A surface that mixes positive, negative and oily side chains poses a chemical problem: a binder must cover the oily patches without stranding the charges beside them. The DUF5753 domain-containing protein from Deinococcus presents such a surface across its strands, loops and helices. Here the binder is an antibody Fv. All structures and binding effects are computed, not measured.

Target: MGWRIFATAEIRDSHATLYLTPQQTVCLRAKAGEALLLDRAYATVEDAIMDAAVQPQLPQPLYDALLDAVERRSHAEAEELRWTPQWPDDS

Starting design: VH: QVQLLESGAVLARPGTSVKISCKASGFTSTYEFIHWVKQRPGQGLEWIGGNLSGDDVTMYDPKFQGRVTITADTSTSTVFMELSSLRSEDTAVYYCARLSKNTLAYWGQGTLVTVSS VL: DIQMTQSPSSLSASVGDRVTITCKASQDISGLLSWYQQKPEKAPKSLIYYADRLEDGVPSRFSGSGSGTDYTLTISSLQPEDFATYYCLQLWEVPFTFGGGTKVEIK

Co-folded model of the target and the binder:
Amino acid sequence: MGWRIFATAEIRDSHATLYLTPQQTVCLRAKAGEALLLDRAYATVEDAIMDAAVQPQLPQPLYDALLDAVERRSHAEAEELRWTPQWPDDS
Amino acid sequence: QVQLLESGAVLARPGTSVKISCKASGFTSTYEFIHWVKQRPGQGLEWIGGNLSGDDVTMYDPKFQGRVTITADTSTSTVFMELSSLRSEDTAVYYCARLSKNTLAYWGQGTLVTVSS
Amino acid sequence: DIQMTQSPSSLSASVGDRVTITCKASQDISGLLSWYQQKPEKAPKSLIYYADRLEDGVPSRFSGSGSGTDYTLTISSLQPEDFATYYCLQLWEVPFTFGGGTKVEIK
Repeated sequence: MGWRIFATAEIRDSHATLYLTPQQTVCLRAKAGEALLLDRAYATVEDAIMDAAVQPQLPQPLYDALLDAVERRSHAEAEELRWTPQWPDDS
Repeated sequence: QVQLLESGAVLARPGTSVKISCKASGFTSTYEFIHWVKQRPGQGLEWIGGNLSGDDVTMYDPKFQGRVTITADTSTSTVFMELSSLRSEDTAVYYCARLSKNTLAYWGQGTLVTVSS
Repeated sequence: DIQMTQSPSSLSASVGDRVTITCKASQDISGLLSWYQQKPEKAPKSLIYYADRLEDGVPSRFSGSGSGTDYTLTISSLQPEDFATYYCLQLWEVPFTFGGGTKVEIK
């Protein structure tokens, strides 16, 4: 397994990258300009998203963009679930 | 808004190095998510490598391992790609591009590197 | 590494024709595929992202579809400005890999 860029998001001067290492560790890094907002490792993508959702230093639009990107990465599963309510507005 | 401007064409000899630049401009810093793509004359596109958020995480295609280094100067919003031990098959156009949402959304104009003895 | 098999490598078509270009990935890439158009001596231009979403300013005659390993770019009614080379790119796993390209030529 190689490195995977699972999702990226950018808004104004802030950006976030959710990536997987070859060892299957999930990493979430977010910056505003050069300032580090978050740099953490997790066991799963779900854990990373749940943690990001409660970080007050992450701009809401950045989190929303990150969540949309994550949902696109799970495209096949999202297509299976499109007949039931599952997400807020993700388009 | 976002514009990527690459440095000019290079004529180089085999065994030397070349360093090309990609300067980003726009309302935000765009030195993050810069990827490099090679295109040999008359041939297709080939991904070389790219930086992740935070300059210190850079990914490369193993085919270029040991010969390519991607760096950034955050004060000038410029990303550099250095290719060493040049050979004739390195003659190509080198594009920088910025990854945004699942695509390389913005492209530089390309830098022609010609390697000749 | 993920191999992207793009077909056909070239095709000849007339203005007004429907054109279909395919990319097949060697493993499931979950829709993390983009399509590009490149004209001679110019940089590629992004057309489609997330397999089926049009970039702003791209004409509606372009469409993308597919899932899993099989992806398709369709031009519903070919126009003179559409004669170009088209590439897919998988963004699922490093190294990111392009398809071999499809040259669309005037018949």

Binder residues carry HC (heavy chain) or LC (light chain), and all others belong to the target. Numbering is sequential along each chain.

## Mutant 1: CDR-H2 and CDR-L1

Problem: Do HC Leu52→Ile and LC Ser30→Arg leave affinity intact?

Solution: No, predicted affinity drops. Originally, HC Leu52 rests against Ile5 and Tyr19, while LC Ser30 grazes Arg72 and Arg73. An added positive charge might be unwelcome there, but the mutant has no reliable pose to inspect. The starting design remains the running best.

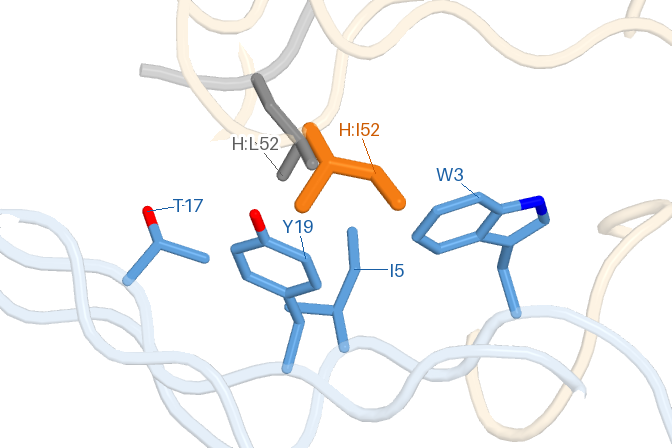
HC Leu52→Ile near Trp3, Ile5 and Tyr19, with the old side chain gray, the new one orange and target residues blue. Throughout, dashed lines are the polar contacts of just the one model drawn; the description keeps to bonds found in a majority of the models.

## Mutant 2: CDR-H1, CDR-H3 and CDR-L3

Problem: With HC Glu32→Asp, HC Leu99→Ile and LC Trp92→Tyr, does the mutant bind more tightly than the running best?

Solution: Yes, it is predicted to. HC Asp32 trades a salt bridge with Lys31 for a hydrogen bond to His15. LC Tyr92 stays against Arg4 but exchanges Arg73 for Glu77, polar surroundings that may suit its hydroxyl. HC position 99 still only brushes Ile5. All three substitutions carry forward.

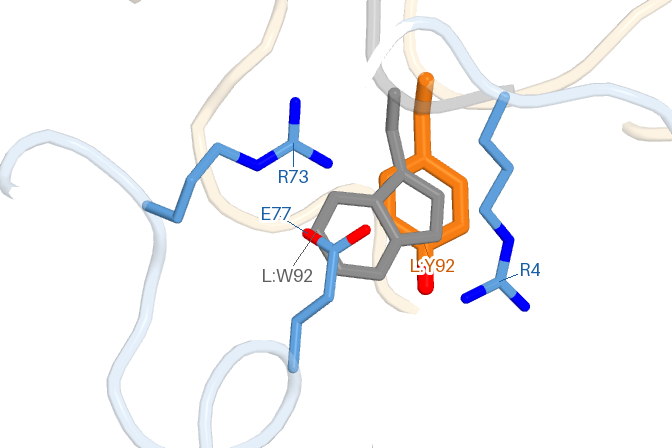
LC Trp92→Tyr with Arg4, Arg73 and Glu77.

## Mutant 3: CDR-H2 and CDR-L2

Problem: Would binding be better or worse after HC Asp55→Arg and LC Tyr50→Ile?

Solution: Far worse, by prediction. No dependable pose emerges. Reversing the charge that pairs with Arg29 probably causes repulsion, while removing the ring that lies against Arg72 may add to the cost. Neither substitution stays.

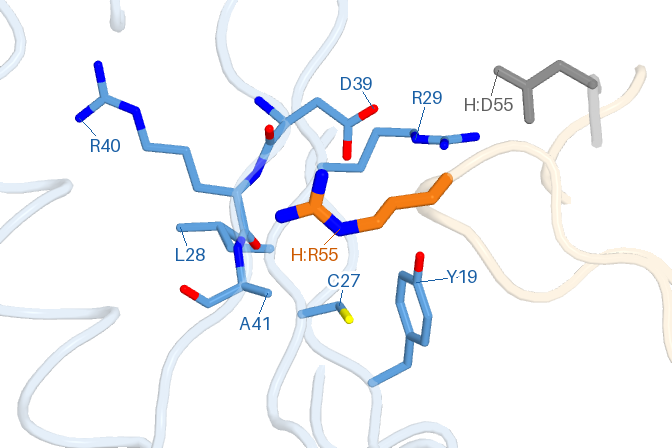
HC Asp55→Arg laid onto the earlier design's pose, near Tyr19, Arg29 and Asp39.

## Mutant 4: CDR-H1 and CDR-H2

Problem: Does affinity survive HC Thr28→Asp, HC Ser53→Tyr and HC Asp55→Gln?

Solution: No, computed affinity falls steeply. In the running best, HC Thr28 hydrogen-bonds to the Arg12 backbone, HC Ser53 contacts Arg29 and Lys31, and HC Asp55 pairs with Arg29. Added bulk and a lost salt bridge are plausible causes, though the mutant's pose is too uncertain to tell. All three are dropped.

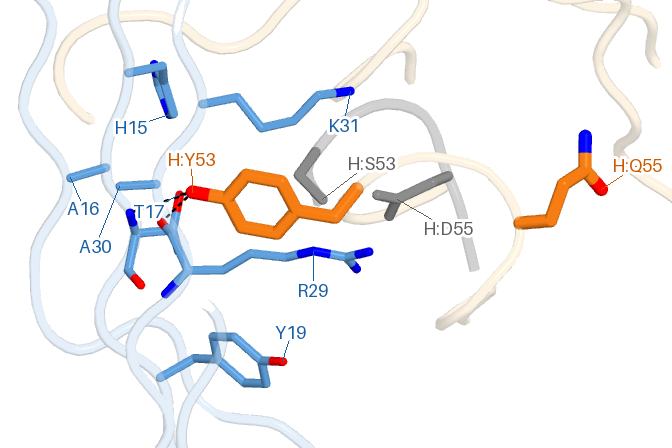
HC Ser53→Tyr and HC Asp55→Gln with Tyr19, Arg29 and Lys31.

## Mutant 5: CDR-L2 and CDR-L3

Problem: Do LC Arg53→Tyr and LC Val94→Thr tighten binding?

Solution: Yes, modelled binding is tighter. A positive charge beside Arg72 gives way to a ring that packs against it, presumably easing repulsion. LC Thr94 keeps the backbone pairing with Trp3, and its hydroxyl adds a hydrogen bond to that residue's backbone. Both join the running best.

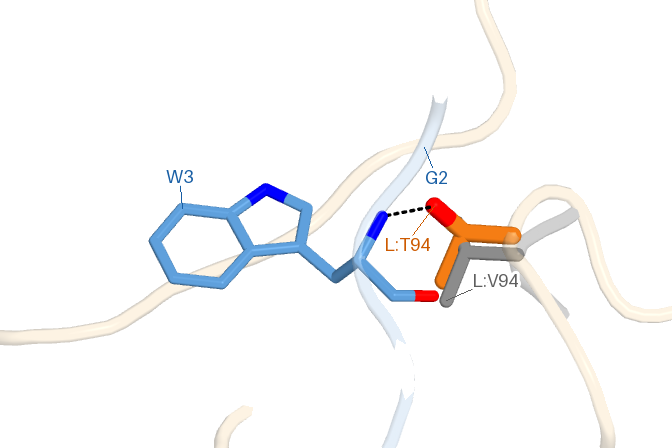
LC Val94→Thr beside Gly2 and Trp3.

## Mutant 6: CDR-H1 and CDR-L3

Problem: Do HC Phe33→Leu, LC Tyr92→Trp and LC Thr94→Val help or hurt?

Solution: They are expected to hurt. HC Leu33 still touches His15, but LC Trp92 loses tyrosine's hydrogen bonds to Arg4 and Glu77, and LC Val94 loses the extra bond to Trp3. A new backbone bond from LC Trp92 to Ile5 apparently does not compensate. None is kept.

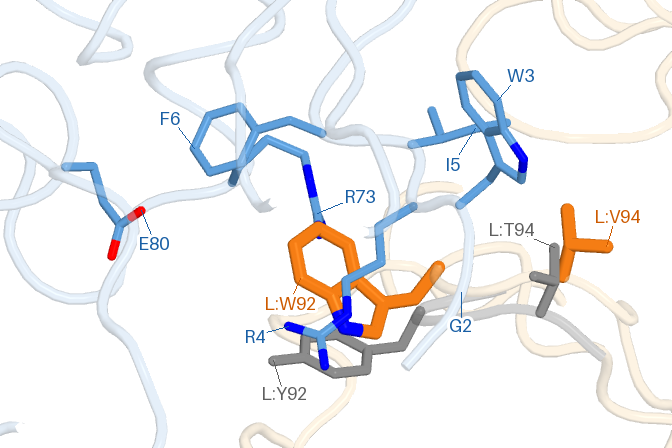
LC Tyr92→Trp and LC Thr94→Val with Trp3, Arg4 and Ile5.

## Mutant 7: CDR-H2 and CDR-L3

Problem: Is affinity preserved after HC Leu52→Met, HC Asp56→Pro and LC Tyr92→Gly?

Solution: No, predicted affinity declines. HC Met52 keeps Ile5 and swaps Tyr19 for Thr17. HC Pro56 forfeits a salt bridge to Arg29, LC Gly92 has no side chain to hold Arg4 or Glu77, and LC Glu93 loses its Arg4 salt bridge. These polar losses probably matter, and the mutant is set aside.

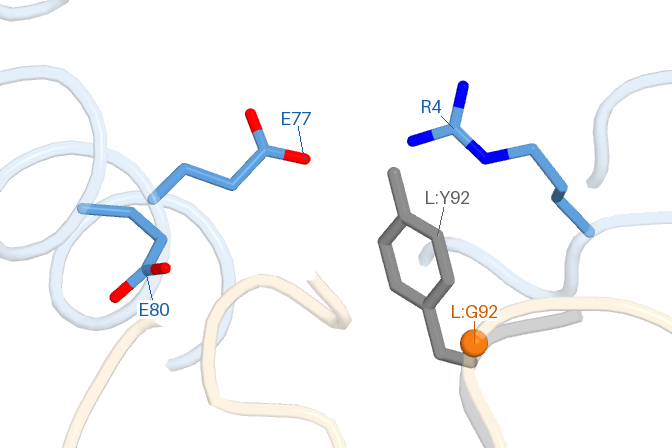
LC Tyr92→Gly with Arg4, Glu77 and Glu80.

## Mutant 8: CDR-H1

Problem: Does the HC Thr28→Ala, HC Asp32→Gly mutant bind more tightly than the running best?

Solution: No, less tightly in the model. HC Ala28 only skims Asp13, where threonine packs. HC Gly32 gives up both the His15 hydrogen bond and the Lys31 salt bridge that aspartate makes in the running best. The loop seems to need this reach, and both substitutions are discarded.

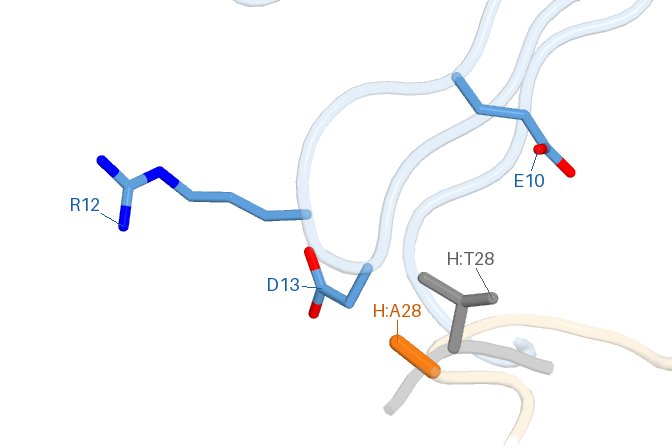
HC Thr28→Ala near Glu10, Arg12 and Asp13.

## Mutant 9: CDR-H1 and CDR-H3

Problem: Would binding be better or worse after HC Phe33→His and HC Lys101→Asp?

Solution: Better, the prediction says. HC His33 shifts from His15 to Thr17, where its polar ring makes a hydrogen bond. HC position 101 goes from grazing Thr8 to forming a salt bridge with Arg72. Either change could help, and both carry forward.

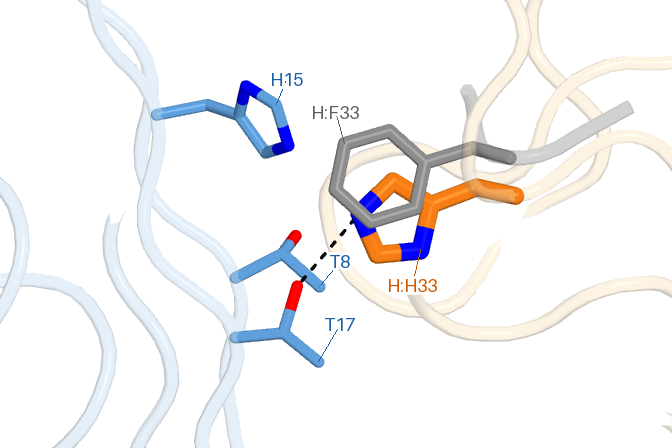
HC Phe33→His with Thr8, His15 and Thr17.

## Mutant 10: CDR-H1 and CDR-L3

Problem: Do HC Asp32→Lys, LC Tyr92→Glu and LC Glu93→Trp leave affinity intact?

Solution: No, expected affinity plunges. No trustworthy pose remains. Lysine replaces the acidic partner of Lys31, likely causing repulsion. Arg4 loses both its tyrosine neighbour and its salt bridge to LC Glu93, which the new glutamate apparently cannot make up for. The running best stands.

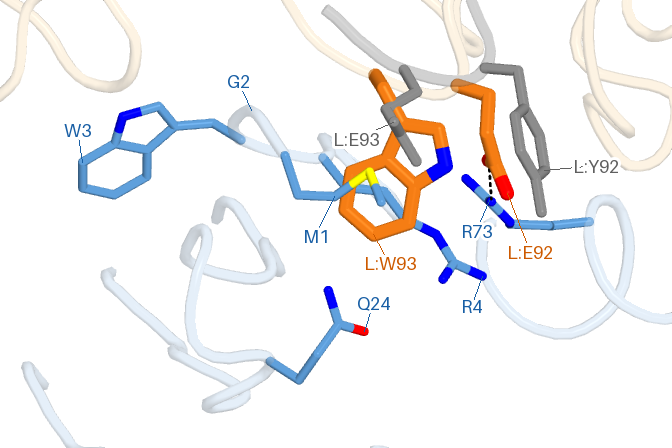
LC Glu93→Trp and LC Tyr92→Glu near Gly2, Trp3 and Arg4.

## Mutant 11: the heavy-chain loops

Problem: Do HC Tyr31→Ser, HC Ser53→Gly and HC Asp101→Pro tighten binding?

Solution: No, predicted binding is about the same. The smaller residues loosen contacts with Glu34 and Arg29, respectively. HC Pro101 exchanges the Arg72 salt bridge for a backbone hydrogen bond to Thr8, while HC Ser100 gains a bond to Glu10. Gains may offset losses, and nothing carries forward.

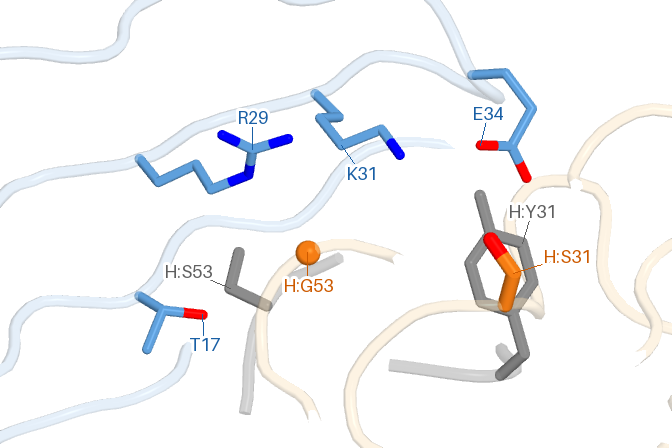
HC Ser53→Gly and HC Tyr31→Ser with Arg29, Lys31 and Glu34.

## Mutant 12: CDR-H1 and CDR-H2

Problem: Is binding better or worse with HC His33→Asn and HC Ser53→Gly?

Solution: Neither, it is predicted to be similar. Asparagine preserves histidine's hydrogen bond to Thr17 without its packing, while glycine again loses the backbone bond to Arg29. Both positions seem to tolerate smaller residues. The running best is unchanged.

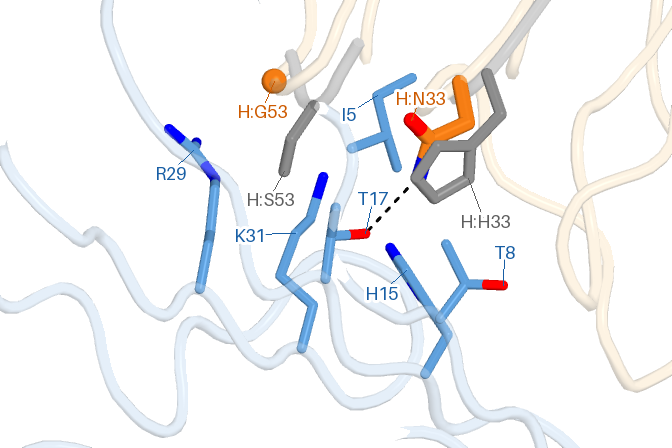
HC His33→Asn and HC Ser53→Gly with His15, Thr17 and Arg29.

## Mutant 13: CDR-H2 and CDR-L1

Problem: Does affinity hold after HC Leu52→Ile, LC Ser30→Arg and LC Leu32→Val?

Solution: Computed affinity actually increases. HC Ile52 trades Ile5 for Trp3, and LC Val32 still rests on Arg73. LC Ser30 now lies near Glu77 and Glu80, so arginine can form a salt bridge with Glu77. In mutant 1 that serine faces arginines, so the changed surroundings, or the added valine, may explain the opposite outcome. All three are kept.

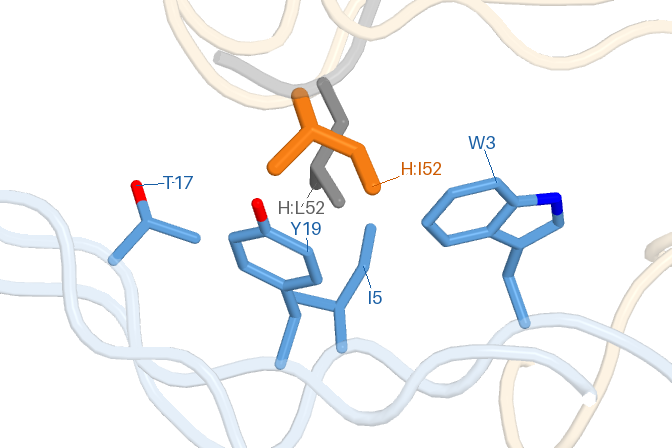
HC Leu52→Ile with Trp3, Ile5, Thr17 and Tyr19.

## Mutant 14: CDR-H1 and CDR-H2

Problem: With HC Tyr31→Ser, HC His33→Phe and HC Thr58→Ile, does the mutant bind more tightly than the running best?

Solution: Yes, more tightly by prediction. HC Ser31 drops a hydrogen bond to Lys31, HC Phe33 leaves Thr17 to pack on Thr8 and His15, and HC position 58 still makes no lasting contact. These changes explain little directly. The gain may come from new backbone hydrogen bonds linking HC Ser53 to Thr17 and HC Gly54 to His15. All three substitutions carry forward.

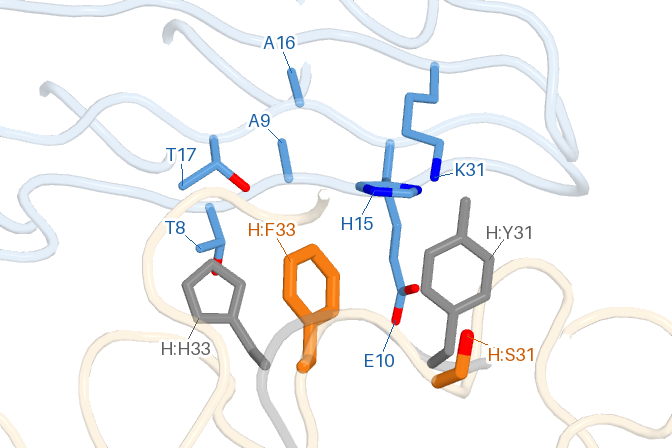
HC His33→Phe and HC Tyr31→Ser with Thr8, His15, Thr17 and Lys31.

## Mutant 15: CDR-H2 and CDR-L3

Problem: Would binding be better or worse after HC Ser53→Tyr and LC Tyr92→Leu?

Solution: Much worse, in the model. HC Tyr53 reaches Asp39, but the loop loses its bonds to Thr17 and His15 and the salt bridge from HC Asp55 to Arg29, suggesting that the ring displaces it. LC Leu92 touches Arg4 but cannot hydrogen-bond through its side chain. Both are rejected.

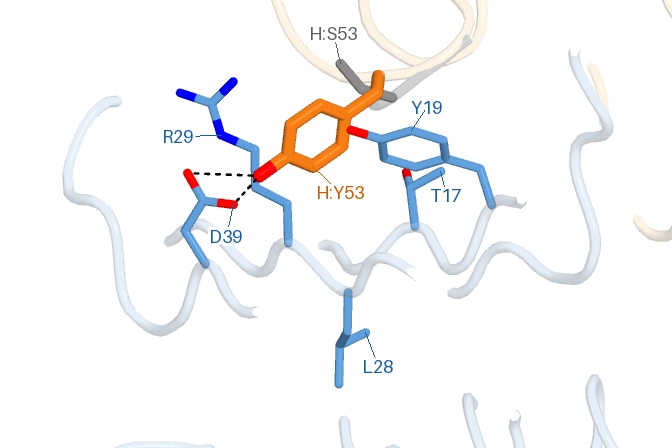
HC Ser53→Tyr with Thr17, Tyr19, Arg29 and Asp39.

## What this target wants

Mutant 14 is the best overall, with far better predicted binding than the starting design.

Its sequence: VH: QVQLLESGAVLARPGTSVKISCKASGFTSTSDFIHWVKQRPGQGLEWIGGNISGDDVIMYDPKFQGRVTITADTSTSTVFMELSSLRSEDTAVYYCARISDNTLAYWGQGTLVTVSS VL: DIQMTQSPSSLSASVGDRVTITCKASQDIRGVLSWYQQKPEKAPKSLIYYADYLEDGVPSRFSGSGSGTDYTLTISSLQPEDFATYYCLQLYETPFTFGGGTKVEIK

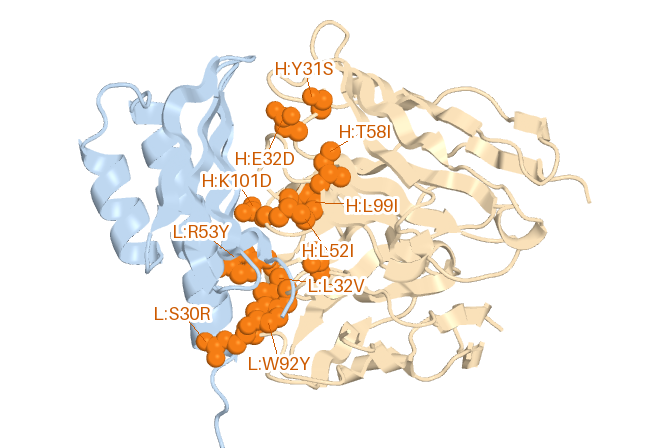
The whole final complex, with the target pale blue, the binder pale orange and side chains that differ from the start as orange spheres.

The predictions favor acids facing the target's basic residues: HC Asp32 at Lys31, HC Asp55 and HC Asp56 at Arg29, and LC Glu93 at Arg4. HC Asp101 pairs with Arg72 but appears replaceable. Arginines suit acidic partners, with HC Arg98 at Glu10 and LC Arg30 at Glu77 and Glu80.

They also favor tyrosines at LC 50 and 53 against Arg72, and hydroxyls at LC Tyr92 and LC Thr94 for Arg4 and the Trp3 backbone. HC Ile52 and LC Phe96 cover the oily patch around Ile5, while HC 33 accepts either a phenyl ring or a hydrogen-bonding side chain.

The models argue against bulk at HC 53, positive charge at HC 32, HC 55 or LC 53, and stripping the side chains from HC 32 or LC 92. Because every mutant combines substitutions, these single-position preferences remain inferences.